Engineer: The target is a DUF2799 domain-containing protein from a Betaproteobacteria bacterium.

Target sequence: MTYYLHRAVAIALCALAAGCASMSENQCRATNWYNQGENDGLLGLQARIDQYAYQCAKYQIQPAEKDYLAGWAYGYSEHNTRVSGSKM

Starting minibinder: NNFDEPLSREQLRRFARMGLRGLAIKPGKYSEEEAEELVDERADKLEELTKEDEKQQRAIRQIVENPEKFSLDAIIAVHEFAVEKYEERKRAAQ

Predicted starting complex, target first:
């Protein structure tokens, strides 16, 4: 029990730290959403377009979801290749 | 390393079917023959594009080989993005 509670707390703290940085209006406006998706996918992160949409909604800016998901799929495919040890 | 191999006709058709099913072509809107023609038409575009666009080729290959790792929304997005890139290239060649 205690071991799993400590691991759950550690995972939650890492998630909170990863989510502490919110996007500024300039970031929402200037981001290339394909590249942002690609970067997120390369790190093996789940697609985060809903989070970006929520953050940018206060500036009335809608991230380009199609571009983000297309880039994410590419980045995630490269991440999967790296994890399998075949990309060198 | 399979990344640099051209996508086979079978892989292209399979991906086209995935993307087209995500665009809701199944509710009796097309006969089976019409659907296969549309799949072939999309596969032709994707073949031409992926010969020149490494990122799209890599993404499509991973989706076809590991479809369970990608949401339907991501598959649709890759399909639509690739078709748009194809159309842009065709317009630029004119």
């Amino acid at each position: 029990m205690t071991y799993y509670l400590h691991r759950a707390v550690a995972i939650a703290l890492c998630a909170l730290a990863a989510g502490c940085a919110s996007m500024s209006e300039n970031q929402c406006r200037a981001t290339n959403w394909y590249n942002q998706g690609e970067n997120d996918g390369l790190l093996g992160l789940q697609a985060r377009i809903d989070q970006y949409a929520y953050q940018c909604a206060k500036y009335q800016i809608q991230p380009a979801e199609k571009d983000y998901l297309a880039g994410w799929a590419y980045g995630y495919s490269e991440h999967n290749t790296r994890v399998s040890g075949s990309k060198m | 390393n399979n990344f640099d191999e051209p996508l086979s006709r079978e892989q292209l058709r399979r991906f086209a079917r995935m993307g087209l099913r995500g665009l809701a072509i199944k509710p009796g809107k097309y006969s089976e023959e019409e659907a296969e023609e549309l799949v072939d038409e999309r596969a032709d575009k994707l073949e031409e594009l992926t010969k020149e666009d490494e990122k799209q080729q890599r993404a499509i290959r991973q989706i076809v080989e590991n479809p369970e790792k990608f949401s339907l929304d991501a598959i649709i997005a890759v399909h639509e993005f690739a078709v748009e890139k194809y159309e842009e290239r065709k317009r630029a060649a004119q």

Analyst: The structures here are computed models, so every effect on binding is a prediction, not a measurement.

Engineer: What does Glu84Pro do in the binder's fourth helix?

Analyst: Glu84 has no consistent target contact. With proline, predicted affinity decreases sharply, and no reliable complex emerges. Proline lacks a backbone amide hydrogen and probably disrupts this helix.

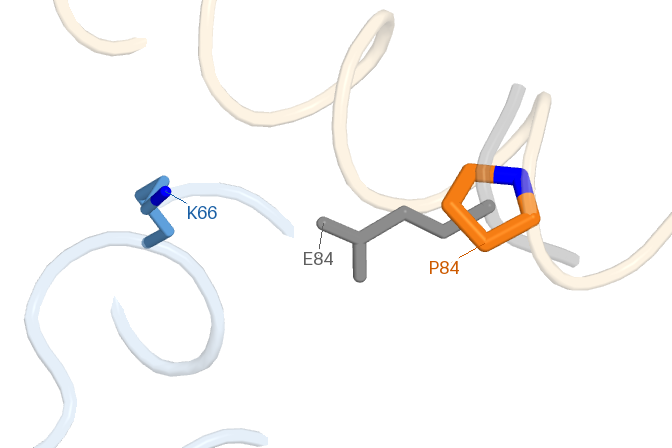
Glu84Pro near target Lys66, with the old side chain gray, the new one orange and target residues blue. The close-ups each come from a single predicted structure, whose polar contacts are dashed; the text goes by what most predictions agree on, which may be fewer bonds.

Engineer: What about Phe3Leu/Lys55Tyr/Ala77Ile?

Analyst: Loop residue Phe3 has no regular target partner. Lys55, in helix 3, forms a salt bridge with target Glu38 and lies against target Tyr74, while Ala77, in helix 4, meets target Lys66 and Leu69. The variant greatly underperforms in silico, with no dependable placement. Lost charge pairing or crowding by isoleucine could be responsible.

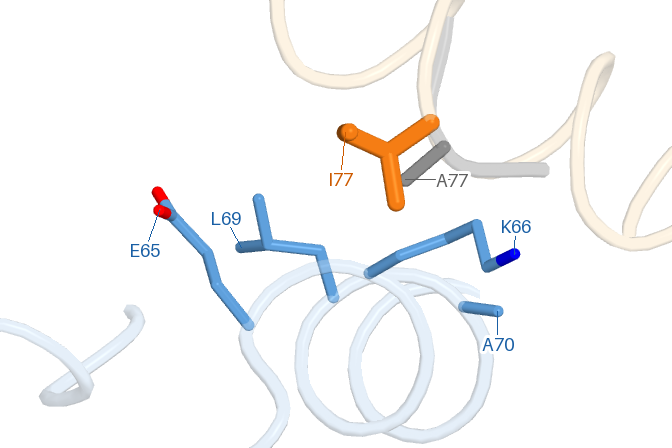
Ala77Ile overlaid on the earlier pose, near target Glu65, Lys66, Leu69 and Ala70.

Engineer: And Lys55Asn alone, changing that partner of target Glu38 and Tyr74?

Analyst: It is expected to be a much weaker binder, and its position on the target is uncertain. Short, neutral asparagine cannot preserve the salt bridge, which likely matters.

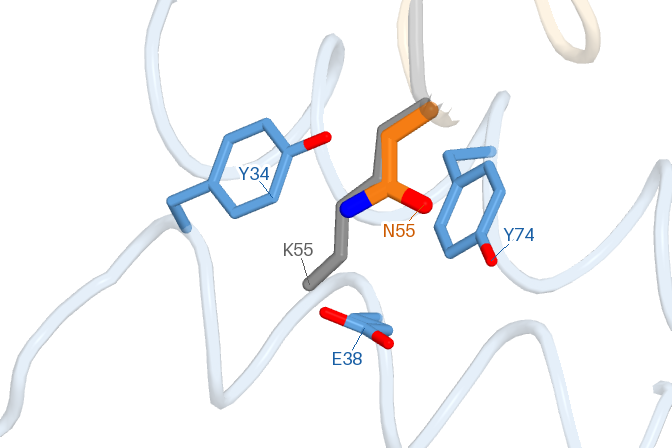
Lys55Asn overlaid on the earlier pose, near target Tyr34, Glu38 and Tyr74.

Engineer: How does Gln62Leu fare?

Analyst: Gln62, in helix 3, rests against target Ser77. Predicted affinity decreases greatly. Leucine touches target Tyr76 and Ser77, and its helix gains contacts with target Ala73 and Thr81. However, binder Phe70 loses target Ala73 and Tyr76, and binder Ala74 loses target Trp72, suggesting a costly shift away from that aromatic patch.

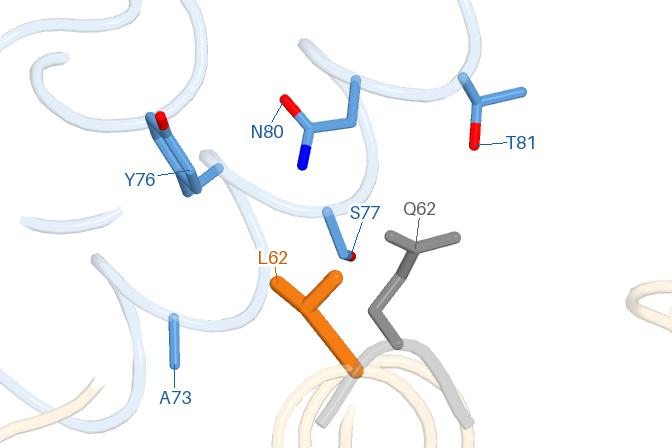
Gln62Leu with target Ala73, Tyr76, Ser77, Asn80 and Thr81.

Engineer: What happens with Asn66Glu?

Analyst: Binder Asn66 sits in a loop without lasting target contact. The variant is predicted to bind more tightly and becomes the parent sequence. Glutamate finds no steady partner either, so the contacts do not explain the gain.

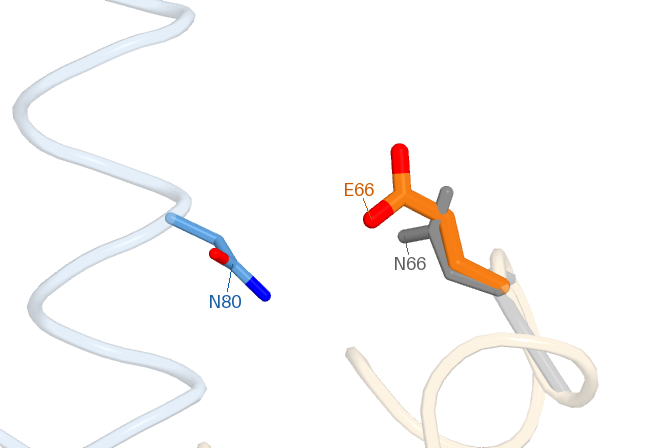
Asn66Glu with target Asn80.

Engineer: And Glu80Lys on that background?

Analyst: Glu80, in helix 4, only grazes target Lys66. This substitution underperforms in silico. The new lysine lies against target Lys66, so repulsion between positive charges is a plausible cause.

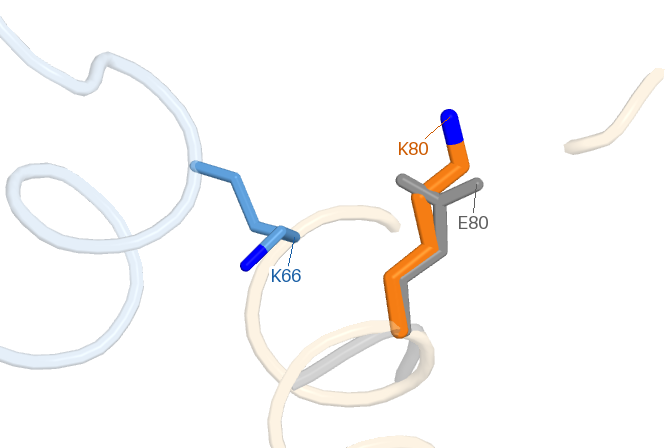
Glu80Lys beside target Lys66.

Engineer: What does Phe81Leu do next door?

Analyst: Binder Phe81 nestles against target Tyr34, Asp67 and Ala70. The variant is predicted to bind more weakly. Leucine keeps target Tyr34 and Ala70 but loses Asp67. Binder Val78 gains contact with target Ala70, while binder Gln56 loses its hydrogen bond to target Tyr34. The broad ring probably fills this site better.

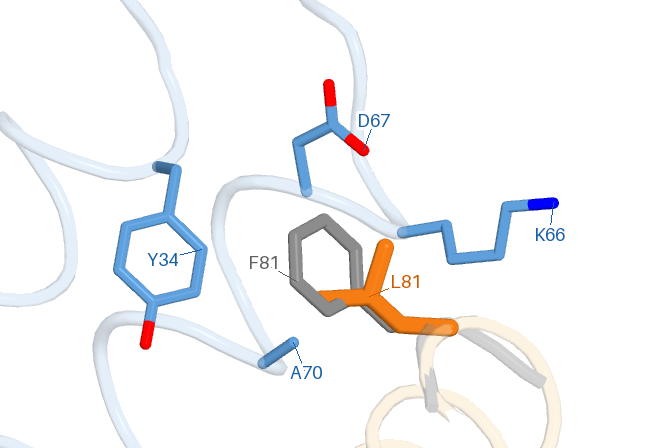
Phe81Leu among target Tyr34, Lys66, Asp67 and Ala70.

Engineer: How does the round with Arg58Tyr/Ala77Ser/Phe81Ile go?

Analyst: Arg58, in helix 3, leans on target Tyr74 and forms a salt bridge with target Glu78; binder Ala77 and Phe81 have the contacts already described. Predicted affinity decreases steeply, leaving no trustworthy binding geometry. Losing both a charge pair and nonpolar packing may be the cause, but the individual effects cannot be separated.

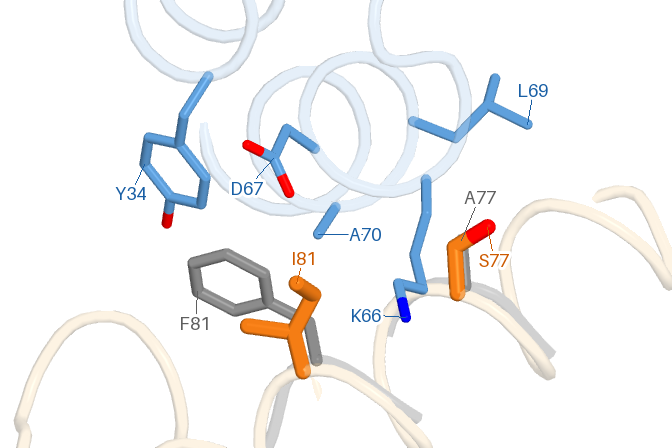
Phe81Ile and Ala77Ser with target Tyr34, Lys66, Asp67, Leu69 and Ala70.

Engineer: What about Arg58His, at that same site beside target Tyr74 and Glu78?

Analyst: Predicted affinity is essentially unchanged, and the parent sequence keeps arginine. Histidine touches target Tyr74, Ser77 and Glu78 and hydrogen-bonds to the backbone of the latter two, perhaps offsetting the lost salt bridge.

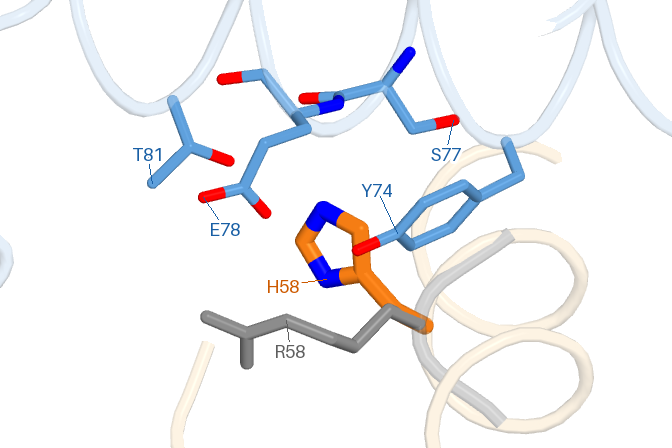
Arg58His with target Tyr74, Ser77, Glu78 and Thr81.

Engineer: And Glu66Ser/Lys69Asn/Glu84Arg?

Analyst: In the binder's loop, Glu66 has no steady partner and Lys69 brushes target Trp72, Tyr76 and Asn80. Binder Glu84 forms a salt bridge with target Lys66 in the current parent sequence. The variant is expected to be a weaker binder. The loop contacts stay alike, while Arg84 pairs with target Asp67 and binder Glu80 takes over target Lys66. Removing the helpful Glu66 or rearranging these salt bridges might explain the loss.

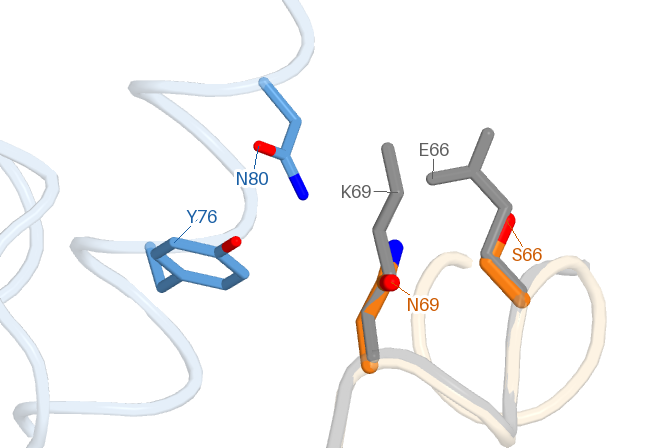
Lys69Asn and Glu66Ser with target Tyr76 and Asn80.

Engineer: What comes of Phe70Met?

Analyst: In the parent sequence, this loop phenylalanine contacts target Ala73 and Tyr76. The variant performs about equally in silico and is not carried forward. Methionine meets target Leu69 and Trp72 instead. Helix 3 gains contacts with target Ala73, Tyr76 and Asn80 but loses its hydrogen bond to target Tyr34, and binder Ala74 and Ala77 lose target Trp72 and Leu69, respectively. These changes apparently balance.

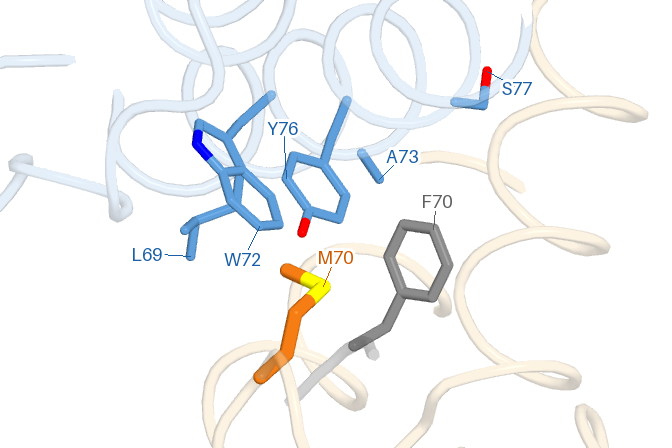
Phe70Met among target Leu69, Trp72, Ala73, Tyr76 and Ser77.

Engineer: How about Arg58His/Ala59His/Phe70Tyr?

Analyst: Binder Arg58 and Phe70 start with the contacts just described, and Ala59, in helix 3, sits against target Tyr74. This combination is predicted to bind far more weakly, with no convincing complex. Arg58His alone is neutral, so crowding at binder position 59 or the added hydroxyl at 70 seems likelier, though neither is isolated.

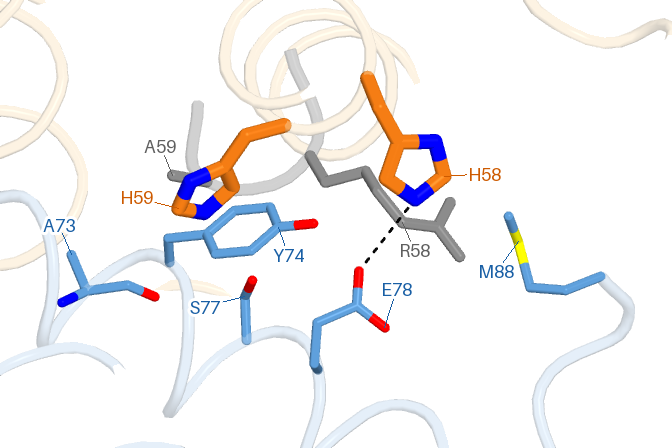
Ala59His and Arg58His with target Ala73, Tyr74, Ser77 and Glu78.

Engineer: What does Lys55Ile do, where lysine meets target Glu38 and Tyr74?

Analyst: It underperforms badly in silico and cannot be placed reliably. Isoleucine offers nonpolar surface but, like asparagine, no charge, again suggesting that the salt bridge matters.

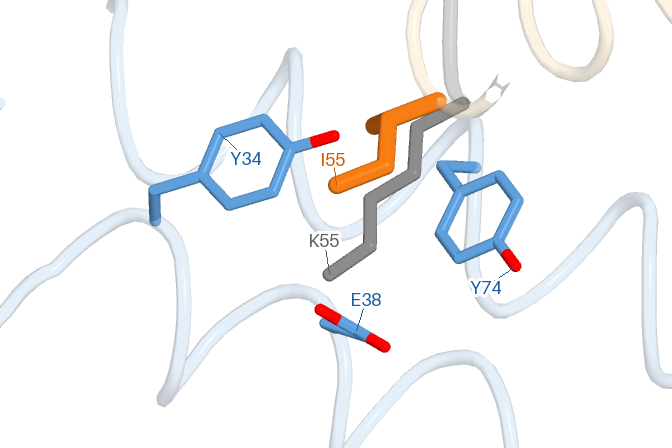
Lys55Ile overlaid on the earlier pose, near target Tyr34, Glu38 and Tyr74.

Engineer: And Asp73His/Ala74Val/Glu80Gln, all in helix 4?

Analyst: Asp73 lies near the similarly charged target Glu65, Ala74 touches target Trp72, and Glu80 skims target Lys66. Predicted affinity increases, making this the parent sequence. His73 now meets target Leu69, Val74 retains target Trp72, and Gln80 settles against target Lys66. Less repulsion and fuller packing may both help, but no single substitution can take the credit.

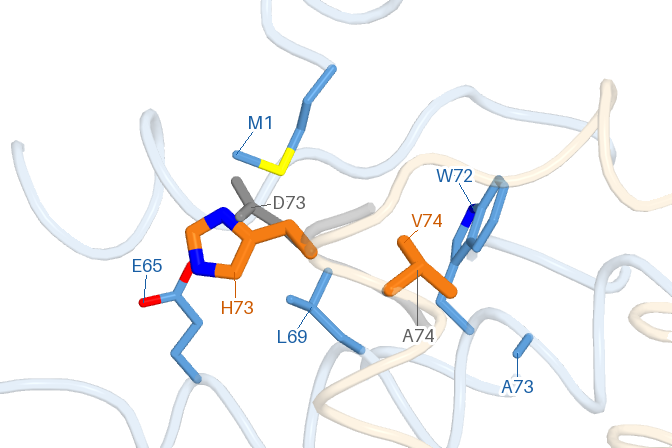
Ala74Val and Asp73His with target Glu65, Leu69, Trp72 and Ala73.

Engineer: What happens with Lys55Arg/Phe70Leu/Phe81Ile?

Analyst: Lys55 engages target Glu38 and Tyr74; Phe70 now touches target Trp72, Ala73 and Tyr76; and Phe81 covers target Tyr34, Asp67 and Ala70. The result is expected to be a far weaker binder. Arginine keeps only target Glu38, leucine keeps only target Trp72, and isoleucine trades target Tyr34 for Lys66. Binder Gln56 switches from target Tyr34 to Tyr74, which binder Arg58 loses, and binder Gln62 hydrogen-bonds to target Ser77's backbone. Reduced aromatic packing may be responsible, although arginine could contribute.

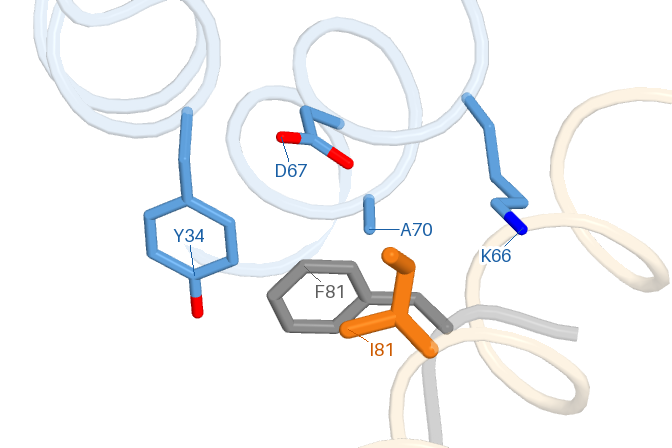
Phe81Ile with target Tyr34, Lys66, Asp67 and Ala70.

Engineer: And His73Gly, removing the side chain that meets target Leu69?

Analyst: Predicted affinity stays about level, and the parent sequence keeps histidine. Glycine hardly reaches target Leu69, so that contact seems dispensable. Any earlier benefit at this position may come from removing aspartate's charge.

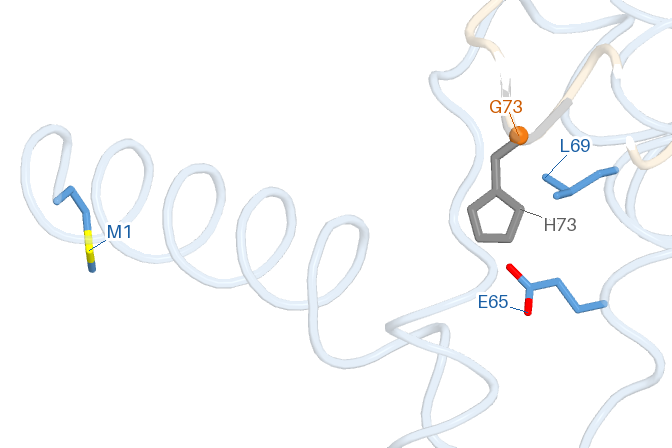
His73Gly with target Met1, Glu65 and Leu69.

Engineer: Which design is best overall?

Analyst: The one carrying Asn66Glu/Asp73His/Ala74Val/Glu80Gln. It is predicted to bind far more tightly than the starting design, with a confidently modeled interface.

Final sequence: NNFDEPLSREQLRRFARMGLRGLAIKPGKYSEEEAEELVDERADKLEELTKEDEKQQRAIRQIVEEPEKFSLHVIIAVHQFAVEKYEERKRAAQ

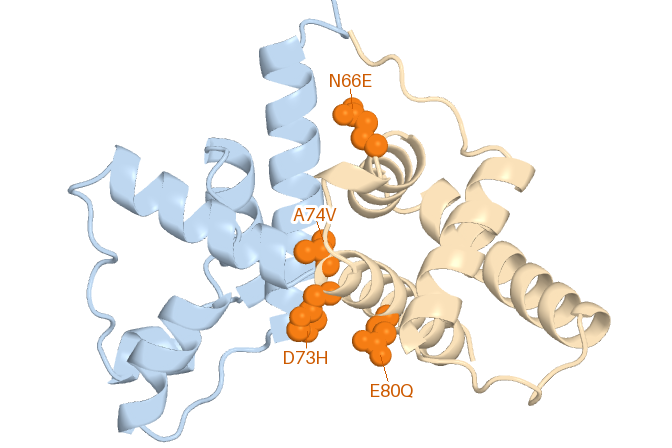
The final complex, with the target pale blue, the binder pale orange and side chains that differ from the start as orange spheres.

Engineer: What does this target want from a binder?

Analyst: On helix 3, the predictions favor Lys55 pairing with target Glu38, and arginine or histidine at 58 against target Tyr74 and Glu78. They also favor glutamine over leucine at 62. In the loop, they prefer Glu66 and accept phenylalanine or methionine at 70, near target Trp72. On helix 4, they favor aromatic Phe81 against target Tyr34 and Ala70 and, as a group, an uncharged residue at 73, Val74 and Gln80.

They argue against neutral replacements for binder Lys55, lysine facing target Lys66, and proline at binder position 84. Keeping binder Ala59 and Ala77 small and nonpolar looks prudent, though that evidence comes only from combined substitutions.